Mutating a minibinder against an Ascaridoidea PDZ domain-containing protein

The target is a PDZ domain-containing protein from Ascaridoidea, possibly a single domain of it: MGLPYAWEQAIDSAGNLYFINHITRETTYEDPRQTASKRIVQISRDLTHGYGFVAASQRPVVVQFVSPAGPSCGKLFVNDQILTVNGINVEDATKEKVVDLIQNSNQLLTLIVSQVPLSQVTSLVHSLLIS

Starting minibinder: ESEEERLYRLAARLFEKISSKDTFTFRLSEALAAAGDDDDGISVSDLGDFLFFGVPSSPEEFFEILRRAFRRIRRQ

Structure prediction before any mutation:
Amino acid sequence: MGLPYAWEQAIDSAGNLYFINHITRETTYEDPRQTASKRIVQISRDLTHGYGFVAASQRPVVVQFVSPAGPSCGKLFVNDQILTVNGINVEDATKEKVVDLIQNSNQLLTLIVSQVPLSQVTSLVHSLLIS
Amino acid sequence: ESEEERLYRLAARLFEKISSKDTFTFRLSEALAAAGDDDDGISVSDLGDFLFFGVPSSPEEFFEILRRAFRRIRRQ
């Protein structure tokens, strides 16, 4: 199967393959293994909650918790991998770099995120290079 | 005292300390250091290091974050 965590594939009534993310409750015709459900997310800093999410210190940094009372609710989801911060690629960045970039955002944080595990992205690149 | 009771006491103590901070971005390791003595017997190595981009809304929310972190490490 090879789908990322929480993804399931299904067939619609017309016979088209689509994909279900049971964490975000999102459906899409885009295969998350190929181009990944890369999303541009803009989060305004809240005076009470900041950006309202918590991430694990790994590469890439991964969202582990989203405060339901905060500004990331409905925009970020658990297991989102943070790929860019304000246009700067952070897939191989240290946790200190990621913290610095987000801390230095004024009131608007622009992220590109993906639910595709890095190992599957690496396998896709490998497949393209061989062929 | 159970591990969950210890985690809750830690979460409540950390929430009190981070609620007085003037920054919205911190590491769990920084919060633990700021909280002082480790009478709960829980450390960053038990929980892993997490990057907070905002203050949790409540001690209960913080507890849930710590509980998930603790379970993740124990499953490894």

All structures and binding outcomes described here were computed, not measured.

1. E61->P/R72->K, in the binder's third helix, left predicted binding about the same. P61 still lay against target F65 but lost the glutamate's hydrogen bond to target S67, and K72 did not keep the arginine's bond to target Q58. A salt bridge appeared between binder D22 and target R45, perhaps offsetting these losses. The starting design remained the reference, the design that each mutant was built on and compared with.

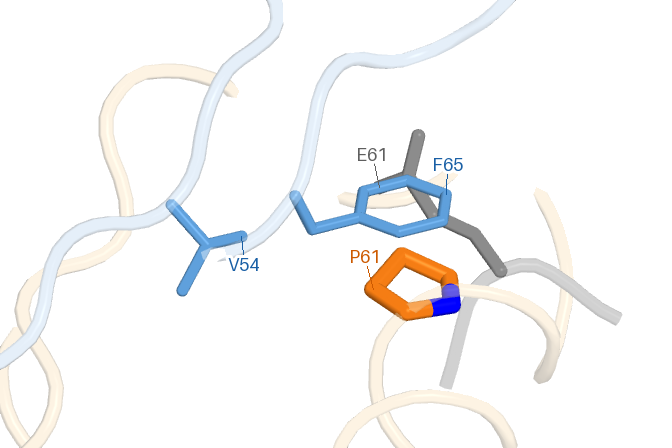
E61->P near target V54 and F65, with the old binder laid onto the new pose, the old side chain in gray, the new one in orange and target residues in blue. Throughout, dashed lines are the polar contacts of just the one model drawn; the description keeps to bonds found in a majority of the models.

2. S57->R, in a binder loop, was predicted to improve binding. The serine had hydrogen-bonded to target H49, whereas the arginine rested against that histidine and hydrogen-bonded to target S67. Its length probably helped by letting one side chain engage two target loops. This mutant became the reference.

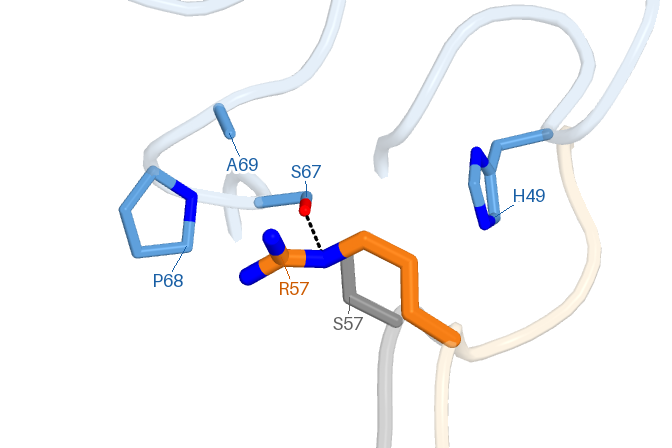
S57->R with target H49, S67, P68 and A69.

3. With F53->I, in the binder's second strand, predicted binding was much weaker. The backbone still hydrogen-bonded to target Y51, G52 and F53, and the side chain still touched target Y51, F53 and I102, but it no longer reached V99 on the target's helix. A shorter, branched side chain probably filled this hydrophobic pocket less well than the ring. The mutation was dropped.

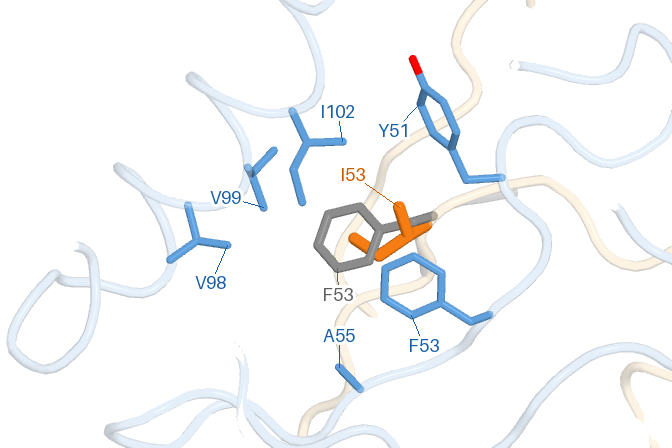
F53->I among target Y51, F53, A55, V98, V99 and I102.

4. The F53->L/R72->F mutant was predicted to bind far worse and was discarded. L53 kept the backbone bonds but lost touch with target Y51 and V99. F72 lay against target A56 and Q64, replacing a hydrogen bond that the arginine made to Q64 in this reference. This mutant alone could not apportion the damage between the two mutations.

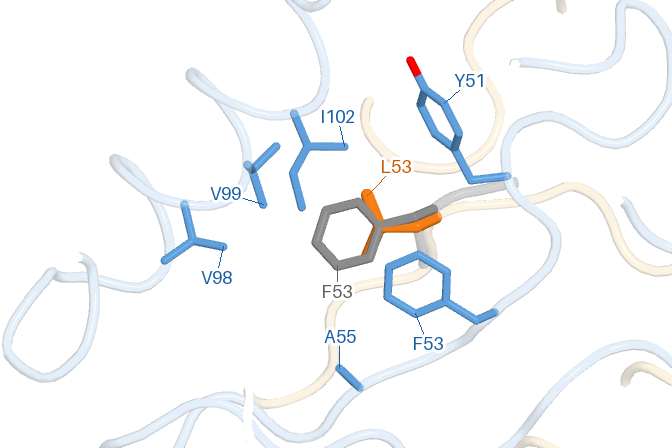
F53->L, from the double mutant, with target Y51, F53, A55, V98, V99 and I102.

5. The modelled interaction got weaker with E61->S/I65->F, both in the third helix. S61 gave up the glutamate's contacts with target F65 and S67, while the binder's new phenylalanine touched target V54 and F65, as the isoleucine had. The salt bridge from binder D49 to target K95 also disappeared. The bulkier ring may have shifted the fit, but neither mutation was isolated, and neither was kept.

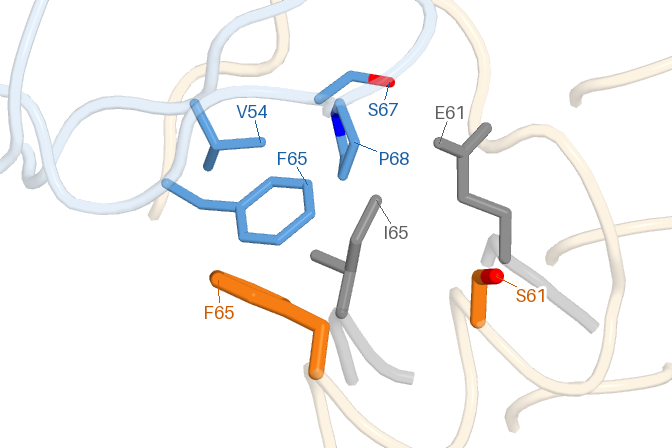
I65->F and E61->S beside target V54, F65, S67 and P68.

6. L51->E/E61->R was predicted to impair binding severely, and no reliable complex could be modelled. In the reference, L51 on the second strand sat among target S57, V61, K95 and V99, and E61 hydrogen-bonded to target S67. Placing a charge in the leucine's partly hydrophobic site or reversing the charge at 61 could each have been costly. The reference stayed as it was.

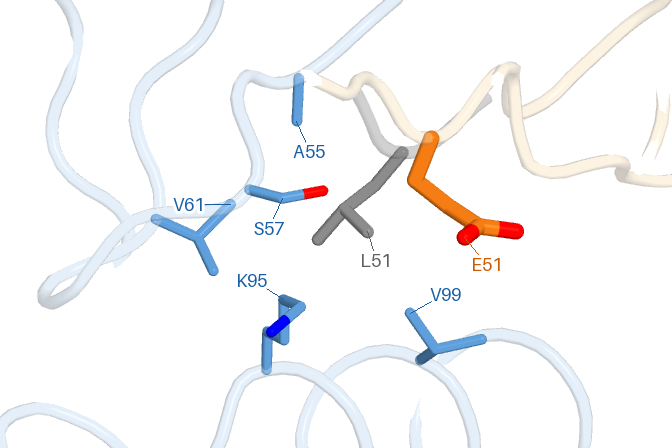
L51->E with target A55, S57, V61, K95 and V99.

7. L51->D/E61->D made little difference to predicted binding. D51 lost the leucine's contacts with target V61 and K95, but kept its backbone bond to A55, still touched V99 and added a hydrogen bond to S57. D61 had no lasting target contact. The site at 51 could therefore accept a charge, perhaps because the short aspartate found a polar partner, and E61's contacts looked dispensable here. The pair was not carried forward.

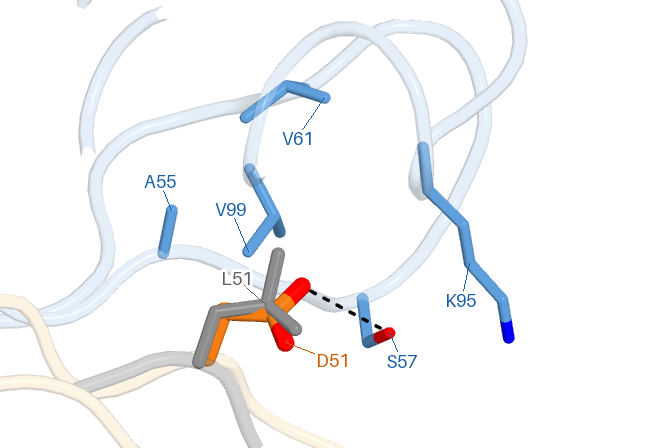
L51->D with target A55, S57, V61, K95 and V99.

8. For R27->N/F52->V, in the first and second strands, predicted binding was far weaker. R27 had lain against target K95 and E96, forming a salt bridge with the latter, and the short, neutral asparagine held on to neither. V52 touched target V54 as the phenylalanine had, though with less surface to offer. Either change might explain the loss, and both were dropped.

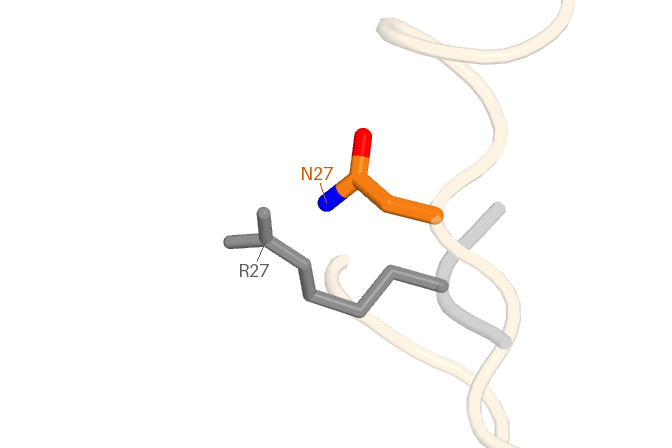
R27->N, with the old binder laid onto the new pose and no target residue close enough to be drawn.

9. F53->L on its own was predicted to bind worse and was set aside. The leucine again touched target F53 and I102 but missed Y51 and V99. Both leucine and isoleucine had lost V99, suggesting that the ring's reach mattered, though the contacts did not explain why isoleucine fared worse. The penalty was smaller than in mutant 4, so R72->F probably added harm there.

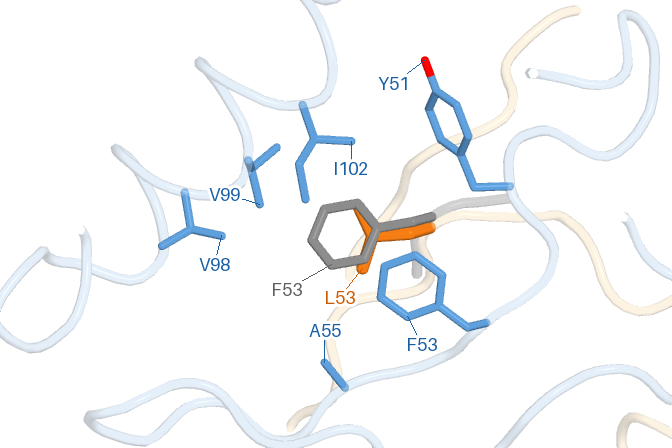
F53->L alone, with target Y51, F53, A55, V98, V99 and I102.

10. Predicted binding was essentially unchanged by F24->M, in a binder loop. Methionine lay along target L47, T48 and H49, as phenylalanine had, and lost only G50. This target loop apparently had no particular need for an aromatic partner. The reference kept F24.

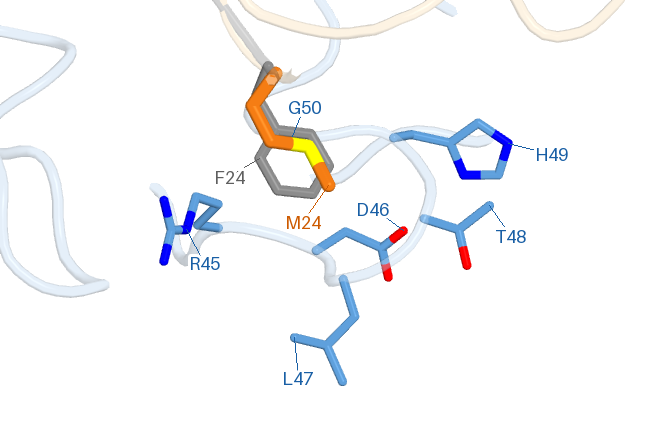
F24->M beside the target loop of R45, D46, L47, T48, H49 and G50.

11. F52->I/E61->N made the modelled interaction much weaker, leaving no trustworthy pose, and was rejected. In the reference, F52 rested on target V54 and E61 met target F65 and S67. Other substitutions at 61 had been tolerated, whereas both mutants lacking F52 fared badly. That cast suspicion on the loss of the ring, although F52 was never mutated alone.

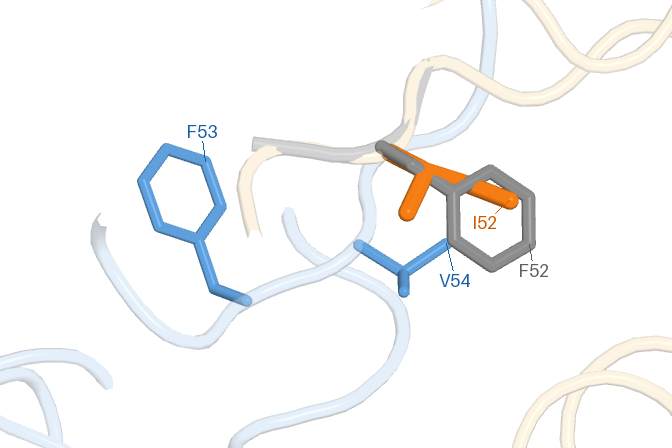
F52->I next to target F53 and V54.

12. T25->K, in the first strand, was predicted to impair binding. Lysine touched target Q103 just as threonine had, but neighboring binder F24 lost its contacts with target T48, H49 and G50. Threonine favors strand geometry, so replacing it may have unsettled this stretch of the binder. T25 was retained.

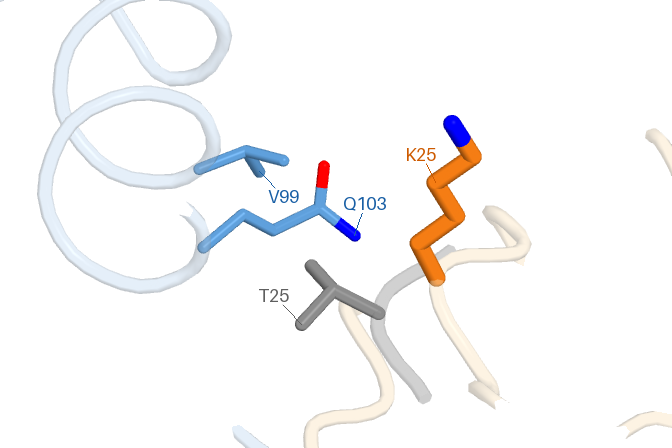
T25->K near target V99 and Q103.

13. The F53->G mutant was predicted to bind much worse, with no dependable pose. Glycine removed the side chain that had lain among target Y51, F53, V99 and I102, presumably emptying the pocket and making the strand more flexible. Like the other replacements at this position, it was discarded.

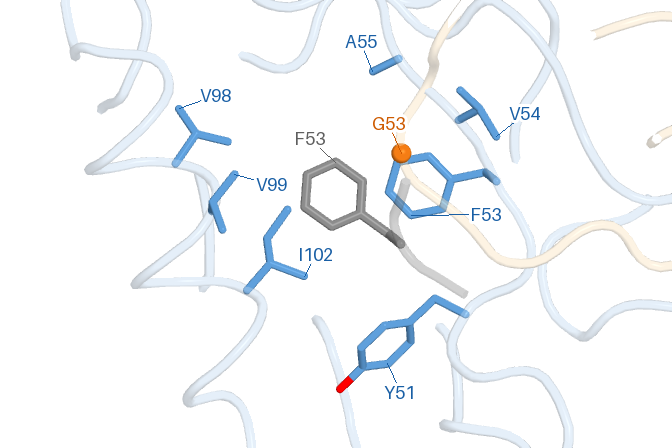
F53->G laid onto the reference pose, with target Y51, F53, V54, A55, V98, V99 and I102.

14. With V44->A/E64->L, predicted binding was stronger. Loop position 44 had no stable target contact before or after, and position 64 in the third helix only grazed target F65 in either form. Nearby, binder R68 left target F65 and hydrogen-bonded to the backbone and side chain of target Q64. The benefit may have been indirect, through the seating of the helix, and could not be assigned to either mutation. Both entered the new reference.

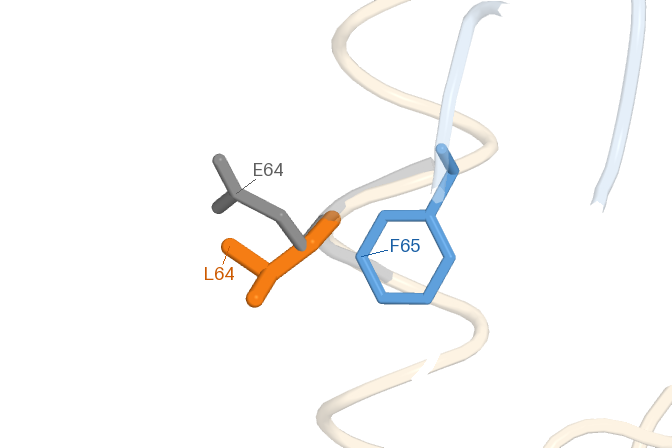
E64->L near target F65, with the old binder laid onto the new pose.

15. D49->T, in the loop before the second strand, was predicted to impair binding sharply. Threonine preserved the backbone hydrogen bond to target S57 but, being neutral, could not form the salt bridge to target K95. That charge pair was the likely cost, although mutant 7 had lost it without a net penalty while gaining other contacts. D49 stayed.

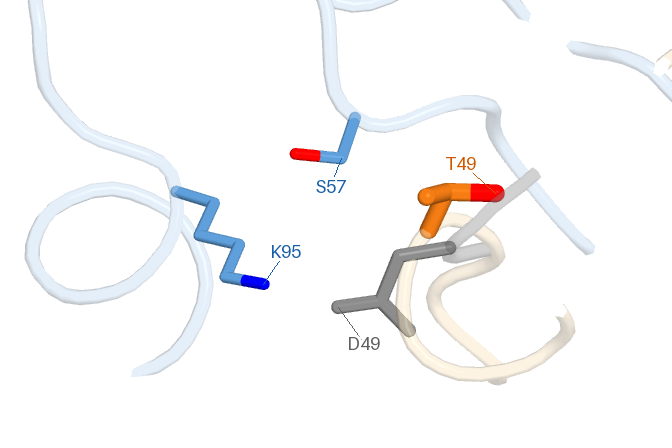
D49->T with target S57 and K95.

16. The modelled interaction got far weaker with I65->A, and the mutation was dropped. Isoleucine had spanned target V54 and F65, whereas alanine reached only F65, and binder R68 lost its hydrogen bond to the side chain of target Q64. The third helix seemed to need a larger nonpolar side chain to hold it on this patch.

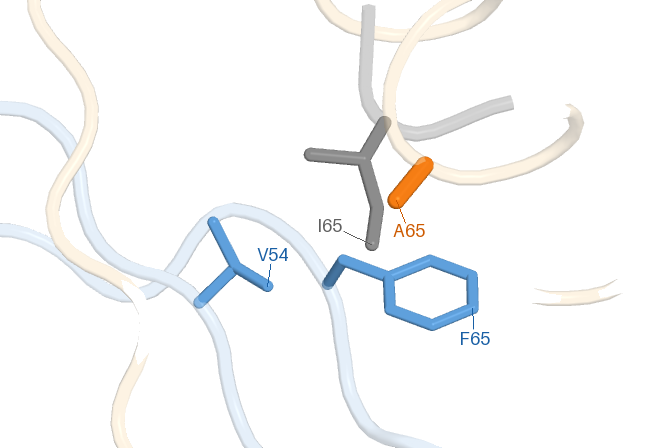
I65->A facing target V54 and F65.

17. F24->E was predicted to improve binding. In the current reference the phenylalanine touched target R45, H49, G50 and Y51, while the glutamate kept only R45 and formed a salt bridge with it. Binder F53 also lost contact with target Y51, and binder V55 its backbone bond to target H49. Since methionine had changed little, the gain probably came from matching the arginine's charge, which outweighed these losses. The mutation was kept.

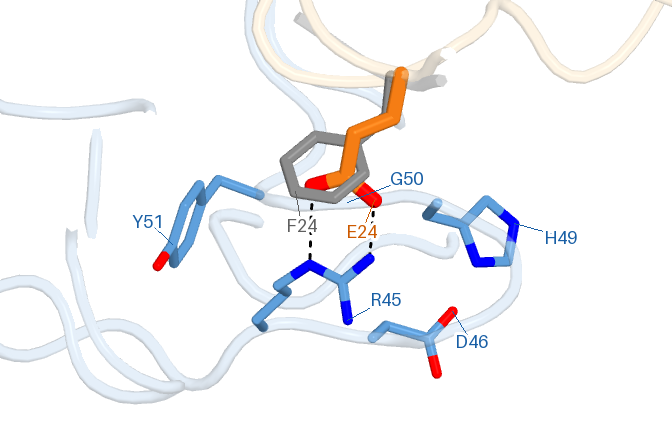
F24->E with target R45, D46, H49, G50 and Y51.

Mutant 17 was the best design overall, carrying F24->E/V44->A/S57->R/E64->L. It was predicted to bind far better than the starting design, and its interface was modelled with confidence.

Final sequence: ESEEERLYRLAARLFEKISSKDTETFRLSEALAAAGDDDDGISASDLGDFLFFGVPRSPEEFFLILRRAFRRIRRQ

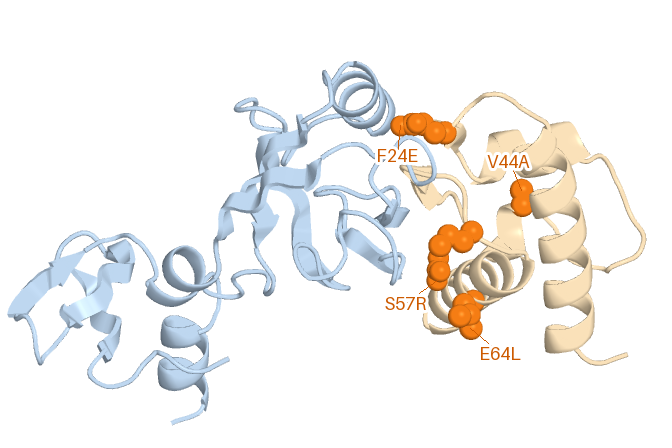
The final complex, with the target in pale blue, the binder in pale orange and the side chains that differ from the start as orange spheres.

Against this target, the predictions favor a binder strand that pairs its backbone with target Y51 to A55 and places phenylalanine at binder position 53, against target F53, V99 and I102. They also favor nonpolar cover for target V54 and F65, supplied by binder I65 and probably helped by F50 and F52. Position 51 suited leucine but also accepted aspartate alongside D61.

Around this core, the predictions favor acidic side chains at binder positions 24 and 49, facing target R45 and K95, arginine at 57 to reach target H49 and S67, and threonine over lysine at 25. A44 and L64 were favorable as a pair, with binder R68 bonding to target Q64. The changes to avoid are smaller side chains at 53 or 65, loss of the charge at 49 and, less certainly because they were tested only in pairs, replacing F52 or putting phenylalanine at 72.